# Fitting a nanobody to a mixed surface on GlpE

How does a protein cover a greasy patch that has charges sitting in it? Burying hydrocarbon is favorable, but taking water away from a charge is costly unless a partner replaces it. That was the problem posed by this site on the thiosulfate sulfurtransferase GlpE from Peptostreptococcaceae.

Our target sequence: MLIMNVNILNSRKISEMVKNNEFKLIIDLREEELYLVGHLPEAVNIPTGEINDNLEHIRSITNEGILLYCANGNQSVTVGKVLLLDGFNNIYSLANGIKNYKYELYK

The starting nanobody: EVQLVESGGGLVQPGRSLTLSCAASGFTVSGTLMGWYRQAPGKQRELVAAILFSSTQYADSVKGRFTISRDNAKNSIYLQMNSLRPEDTALYYCAAEVDIYKNFNYWGQGTQVTVSS

Here is the predicted structure of the unmutated complex.
């Protein structure tokens, strides 16, 4: 049976997993301007509209253990389902997006 | 009211082709995760194909033979089944994930495909 679930987790659980190095890749789906102002530790920036063009690059890093986030949490769920359809597994999304992330951000 | 109505099933000889259709109402198939599942007697239901935007996925057993497609104007999805084999015999279901926070949560009644000499 194919699993089509994106794991939607809150800020506290996501920060715990980040500290424990539980994600193999963290993708910030926002535009570059917002990424440069502040992003989750170790996140790379691939705006939502560029995801399909970057699938081979993402796959070269990992096919599982990917955290996606955006500003408010809606686009990351949709992109997560696209990744699941393209053969990725164990996809996570930050509930309510980075706007509600209460932990350390990098620049 | 969300409804999914499958059609196009039937009895066909091995090696032939068949096209299944799923007409949706109560939501727009555009932008909705849609899929075809099948269930053979005595087996668990399995995903055959899924589509969301331009992304598709197929079960390994049907890759290269089956194609899922979407017609937004008719609010429908299709499954083109080529080179049919007896092991493709099953009841085929159309499914939709209308609530993006749940797995496939709407299902049709199914259409029977039987591949036999």
């Amino acid at each position: 049976m194919l699993i089509m679930n994106v794991n939607i987790l809150n800020s506290r659980k996501i920060s715990e997993m980040v500290k424990n190095n539980e994600f193999k890749l963290i993708i910030d789906l926002r535009e570059e301007e917002l990424y440069l102002v502040g992003h989750l530790p170790e996140a790379v920036n691939i705006p939502t509209g560029e995801i399909n063009d970057n699938l081979e690059h993402i796959r070269s890093i990992t096919n599982e253990g990917i955290l996606l986030y955006c500003a408010n949490g809606n686009q990351s769920v949709t992109v997560g389902k696209v990744l699941l359809l393209d053969g990725f597994n164990n996809i996570y999304s930050l509930a309510n997006g980075i706007k509600n992330y209460k932990y350390e951000l990098y620049k | 009211e969300v409804q999914l109505v499958e059609s196009g099933g039937g009895l066909v000889q091995p090696g032939r082709s068949l096209t299944l259709s799923c007409a949706a109402s109560g939501f727009t198939v555009s932008g909705t995760l849609m899929g075809w599942y099948r269930q053979a007697p005595g087996k668990q239901r399995e995903l055959v194909a899924a589509i969301l935007f331009s992304s598709t996925q197929y079960a390994d057993s049907v890759k290269g033979r089956f194609t899922i497609s979407r017609d937004n104007a008719k609010n429908s999805i299709y499954l083109q089944m080529n080179s049919l084999r007896p092991e493709d015999t099953a009841l085929y279901y159309c499914a939709a994930e209308v609530d993006i926070y749940k797995n496939f949560n709407y299902w049709g009644q199914g259409t029977q495909v039987t591949v036999s000499s």

Every structure and binding effect here was computed, and none was measured at the bench. Numbering runs sequentially along each chain, without an antibody scheme. A script chose the changes, building each mutant on the best design so far, which I'll call the template.

In the starting model, the binder's L33, L52, S55 and Q57 gathered around target L85. From CDR3, E97 formed a salt bridge with target K81, and Y101 hydrogen-bonded to target N74.

## CDR1 and CDR2 around target L85

As far as predicted binding went, Q57P was detrimental. The glutamine had rested against target L2 and L85 and hydrogen-bonded to the backbone of target L84. The mutant could not be placed reliably. Proline cannot donate that bond and restricts its own backbone, and either might have mattered.

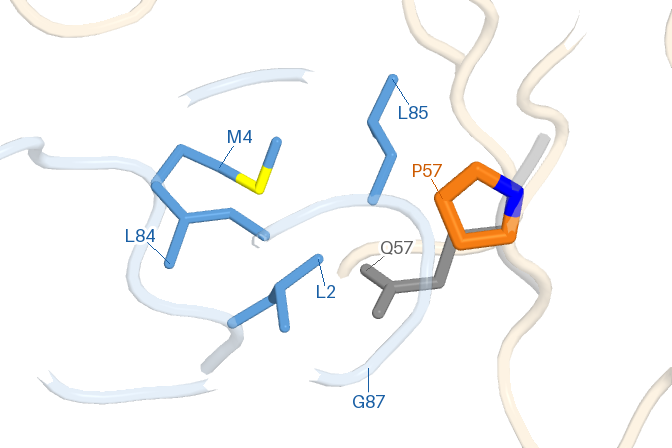
Q57P overlaid on the earlier pose near target L2, L84 and L85, with the old side chain gray, the new one orange and target residues blue. These views use one predicted model apiece and draw its polar contacts as dashes; only those that persist from model to model count as bonds in the text.

Now, when it came to L33F with T56Y, modelled binding got better, and this became the template. In CDR1, the larger F33 kept leucine's contacts with target M4 and L85 and also reached target K81. Position 56 stayed at the fringe, while binder I100 lost its backbone hydrogen bond to that lysine. The ring at 33 plausibly filled the site better, but the pair shared the credit.

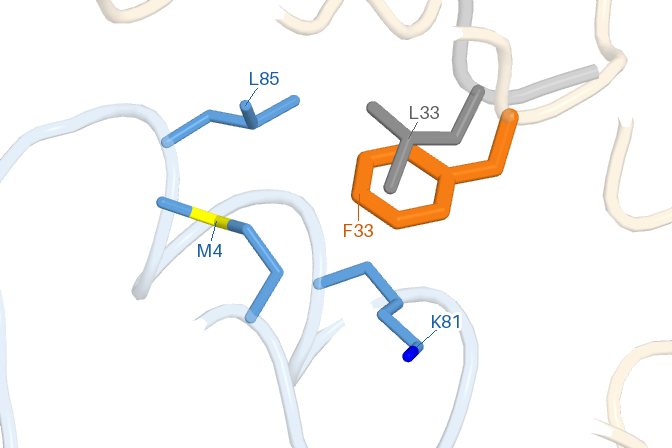
L33F beside target M4, K81 and L85.

## CDR3 and the helix carrying target K81

The bottom line on A59W with E97V was much poorer predicted binding. A59 had only grazed target L2, whereas E97 had paired with target K81. No dependable complex emerged. Valine may have left the lysine without a countercharge, though the bulky tryptophan could also have hurt.

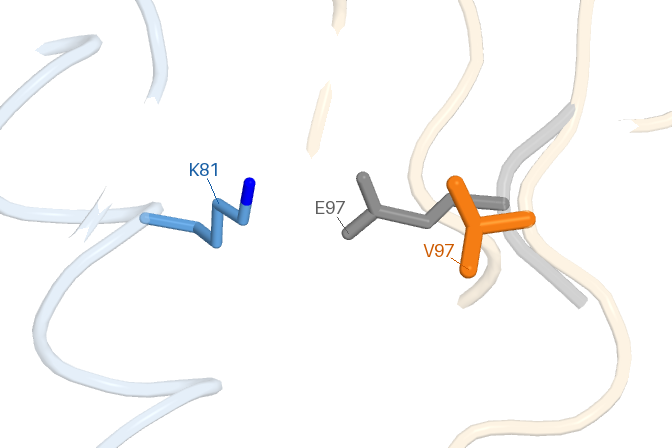
E97V overlaid on the earlier pose, with target K81.

The mutant carrying Q57E and Y101L was expected to bind more weakly than the template. Q57 had lain against target L2, M4 and L85, and Y101 had hydrogen-bonded to target N74 and the backbone of G73. The new arrangement was uncertain, but glutamate would bring charge among greasy groups, and leucine's side chain cannot hydrogen-bond.

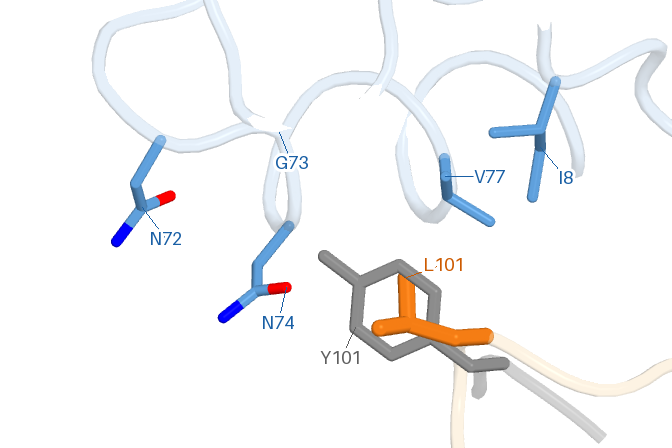
Y101L near target I8, G73 and N74.

Relative to the template, Y56T with Y101H made the computed interaction weaker. One change restored threonine at the edge of target L85, and the other shortened the ring that had reached target G73 and N74. Without a trustworthy structure, I couldn't assign the loss to either.

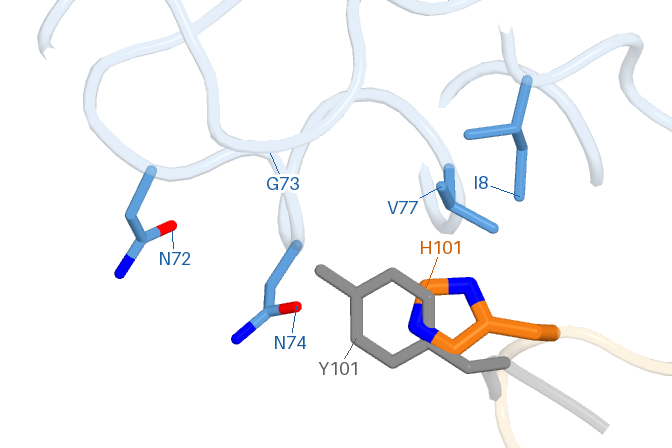
Y101H near target G73, N74 and V77.

For predicted binding, L52I with S55G was strongly detrimental, and the binder's placement was unresolved. In CDR2, L52 had touched target V82, while S55 had leaned on target L85 and hydrogen-bonded to target D86. Glycine removed that hydroxyl, and isoleucine reshaped the neighboring surface.

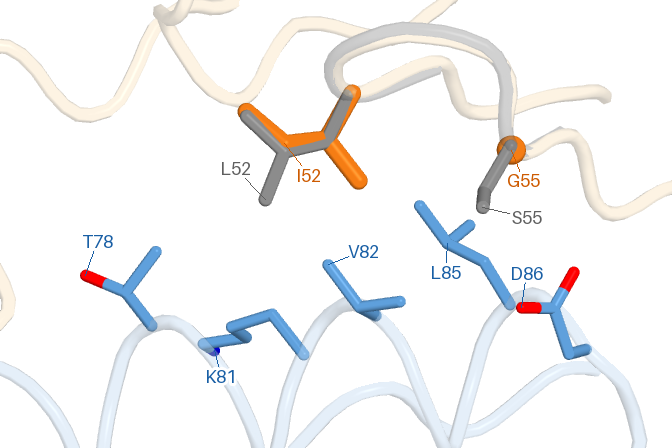
L52I and S55G overlaid on the earlier pose, with target V82, L85 and D86.

When it came to F33D with Y56E, modelled binding got much worse, with no convincing fit. F33 had covered target M4, K81 and L85, and Y56 had brushed that same leucine. Carboxylates were probably too costly to dehydrate here, even near a lysine.

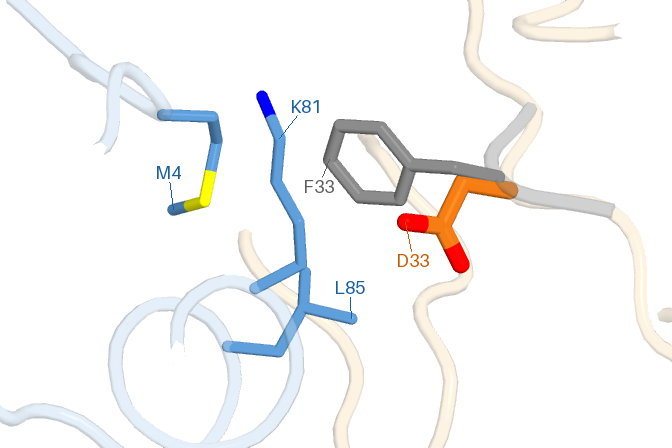
F33D overlaid on the earlier pose, with target M4, K81 and L85.

The verdict on E97Q with Y101T was far poorer predicted binding. Glutamine kept roughly the shape of E97 without the charge that had paired with target K81, and threonine lacked tyrosine's reach toward target G73 and N74. The new contacts couldn't be read reliably, so the salt bridge remained only a suspect.

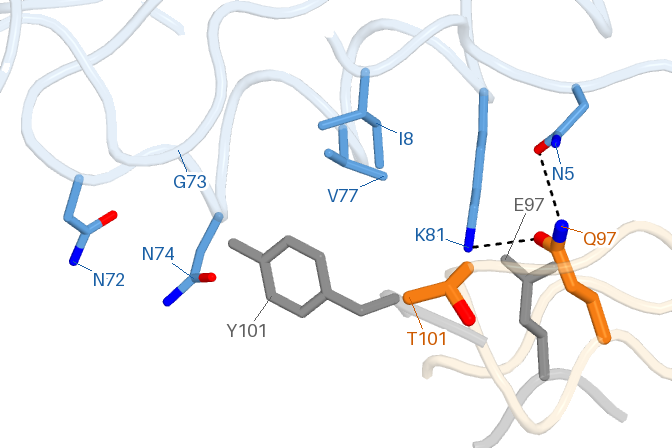
Y101T and E97Q with target G73, N74 and K81.

The mutant with Y56M and N103H was expected to bind far more weakly than the template. Y56 had only skimmed target L85, as had CDR3's N103 at target N5 and K81. The mutant found no clear placement, and those light contacts didn't explain the drop.

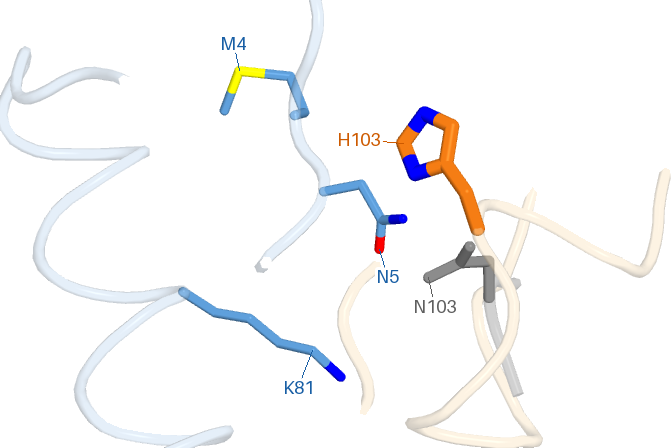
N103H near target M4, N5 and K81.

## The stretch from target V82 to D86

Relative to the template, L52I alone made the computed interaction much weaker and left the geometry in doubt. Leucine had sat against target V82. Isoleucine is similarly greasy but branches closer to the backbone, so I inferred that shape mattered here.

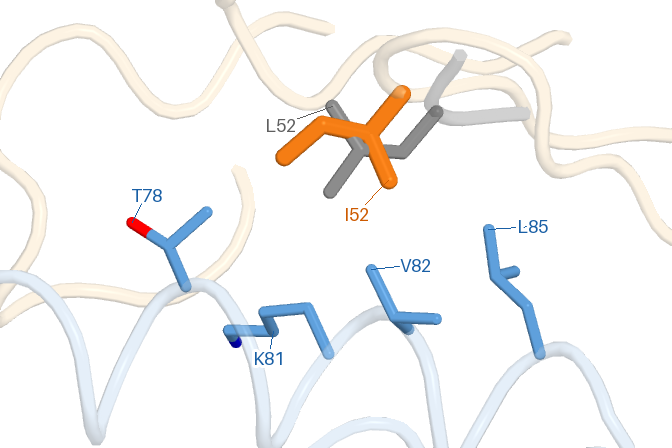
L52I with target T78, K81, V82 and L85.

As far as predicted binding went, S55K with Y101S was highly beneficial, and both changes entered the template. K55 kept the contact with target L85, added target V82, and replaced serine's hydrogen bond to target D86 with a salt bridge. S101 gave up tyrosine's hydrogen bonds and only brushed the surface. Lysine, a hydrocarbon stem with a charged tip, seemed well matched to this spot, although it was not tested alone.

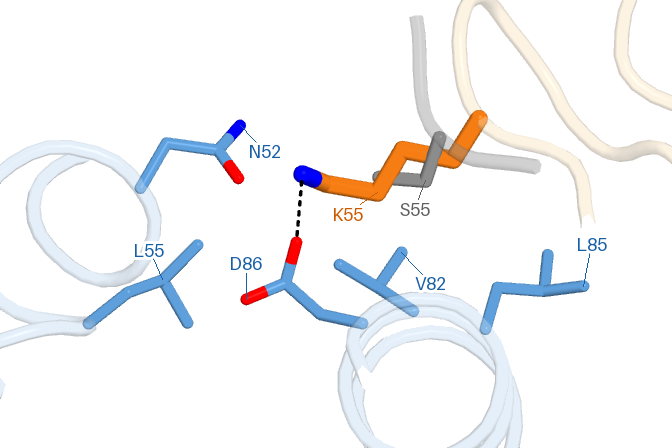
S55K with target V82, L85 and D86.

Now, with Q57E and S101R, modelled binding got much worse, and no reliable structure resulted. The acid again replaced a neutral group lying on target L2, M4 and L85. Arginine added bulk and charge where serine had hardly met target I8, N74 and V77. Either could have been responsible.

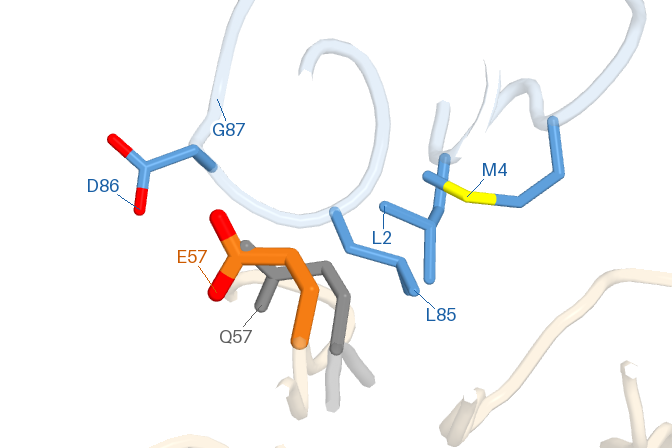
Q57E near target L2, M4, L85 and D86.

The bottom line on F33L with K55S was far poorer predicted binding. These reversions removed the ring over target M4, K81 and L85, along with the charged partner of target D86. The complex was poorly defined, but the result suggested that at least one of those features mattered.

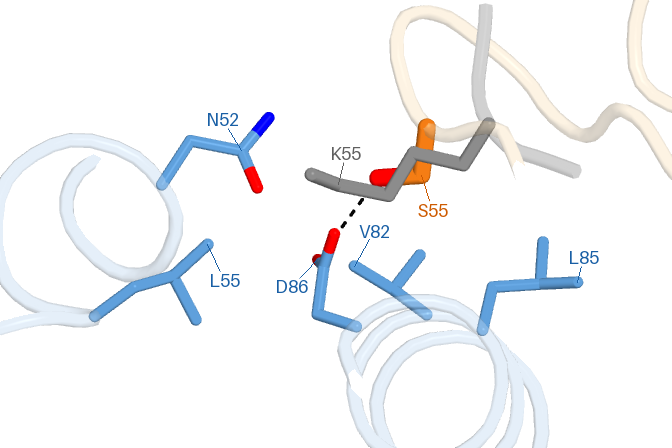
K55S with target V82, L85 and D86.

The mutant with F33T and Y56R was expected to bind much more weakly than the template, and it too lacked a credible placement. Threonine was probably too small to span target M4, K81 and L85 as F33 had. Arginine's effect, at a position that had scarcely met the target, couldn't be separated out.

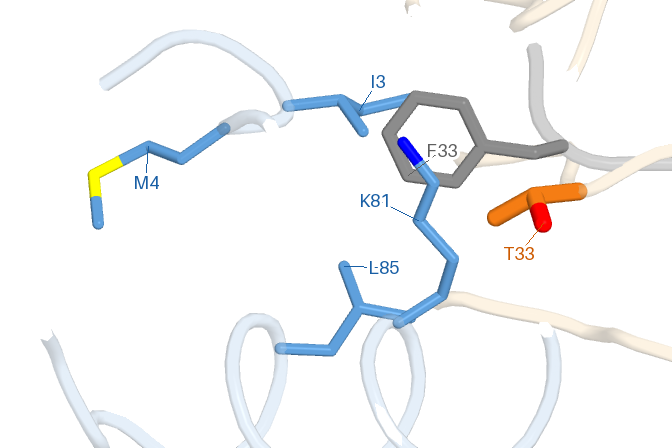
F33T with target M4, K81 and L85.

## The edges near target N74 and L2

Relative to the template, S101H made the computed interaction neither appreciably stronger nor weaker, so serine stayed. Where serine had made only glancing contact, histidine pressed against target N74 and hydrogen-bonded to it. Binder I100 also gained contact with target N74, and binder N103 with target N5. Perhaps these contacts merely repaid the cost of displacing water.

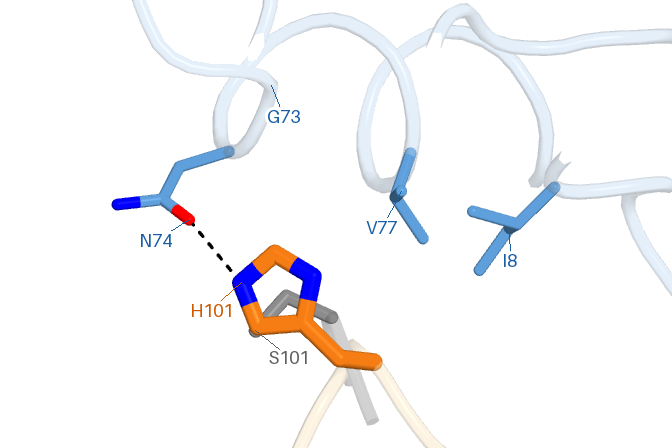
S101H near target I8, N74 and V77.

For predicted binding, F33L with Q57R was strongly detrimental. Arginine gave up target M4 but reached target G87 and hydrogen-bonded to target N89 and the backbones of L84 and F88. Binder E46, L52 and K55 gained contacts too. However, L33 lost target M4 and K81, and binder F53 came off target T78 and V82. The new bonds apparently couldn't make up for that lost packing.

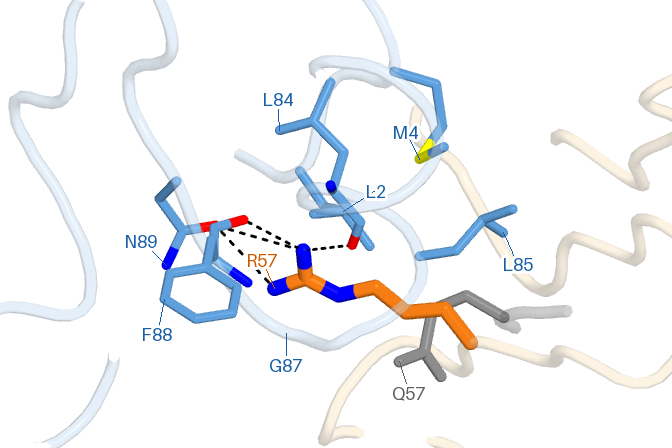
Q57R with target L2, L84, L85, F88 and N89.

When it came to Y58H, modelled binding got better, and the change was carried forward. Tyrosine and histidine at this CDR2 position both just grazed target L2, so the contacts didn't explain the gain.

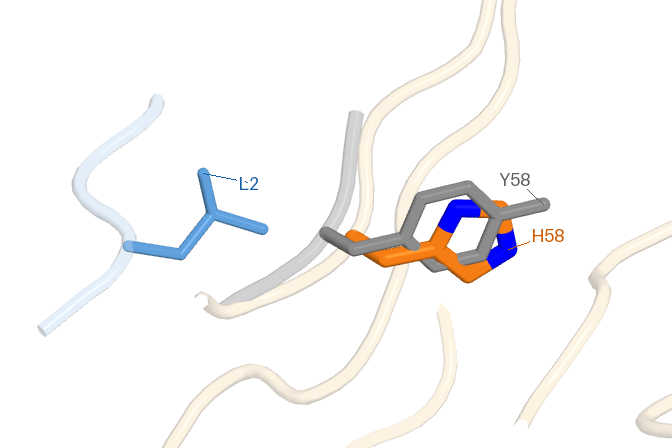
Y58H beside target L2.

The verdict on F53L with S101Y was poorer predicted binding. F53 had rested on target T78 and V82, whereas leucine held no consistent contact. Y101 reached target I8, where serine had made no lasting contact, and binder N103 met target N5. The loss in CDR2 probably outweighed those gains.

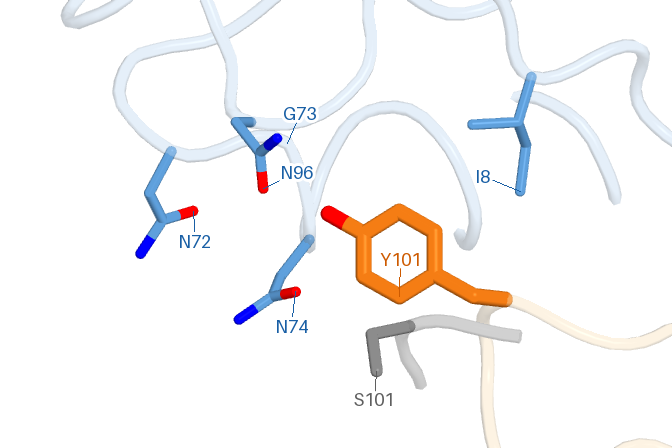
S101Y near target I8, G73 and N74.

## What this surface asked of a binder

The best design overall was the Y58H mutant, which also carried L33F, S55K, T56Y and Y101S. It was predicted to bind far better than the starting nanobody, with moderate confidence in its modelled interface.

Its sequence: EVQLVESGGGLVQPGRSLTLSCAASGFTVSGTFMGWYRQAPGKQRELVAAILFSKYQHADSVKGRFTISRDNAKNSIYLQMNSLRPEDTALYYCAAEVDISKNFNYWGQGTQVTVSS

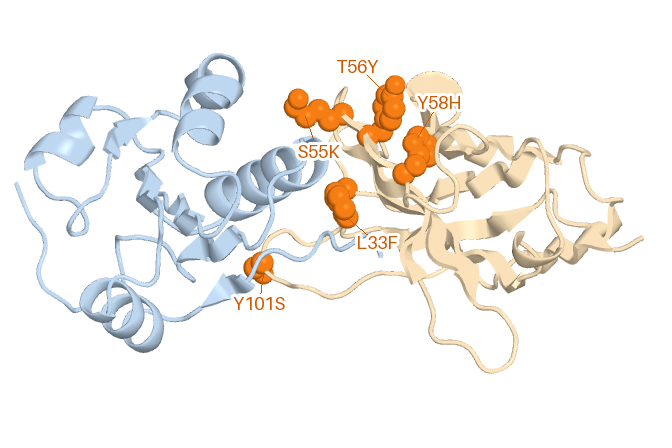
The whole final complex, with the target pale blue, the binder pale orange and the side chains that differ from the start as orange spheres.

So what did the predictions favor? For the greasy surface, they favored aromatic rings on the binder: F33 over target M4, K81 and L85, and F53 over target T78 and V82. For the charges, they favored opposite partners: a long, positive K55 for target D86 and a negative E97 for target K81. Framework L47 and a neutral Q57 covered target L2 and M4, while I100 lay against target N74. Much of this rested on paired changes or modelled contacts alone. Single changes supported leucine over isoleucine at 52 and histidine over tyrosine at 58, while serine and histidine served about equally at 101.

The predictions disfavored proline at binder position 57, as well as mutants that put a charge there, shrank the ring at 33 or 53, or neutralized 97. Extra hydrogen bonds at the edges brought no clear predicted benefit, and the favored designs kept the hydrocarbon covered and the charges paired.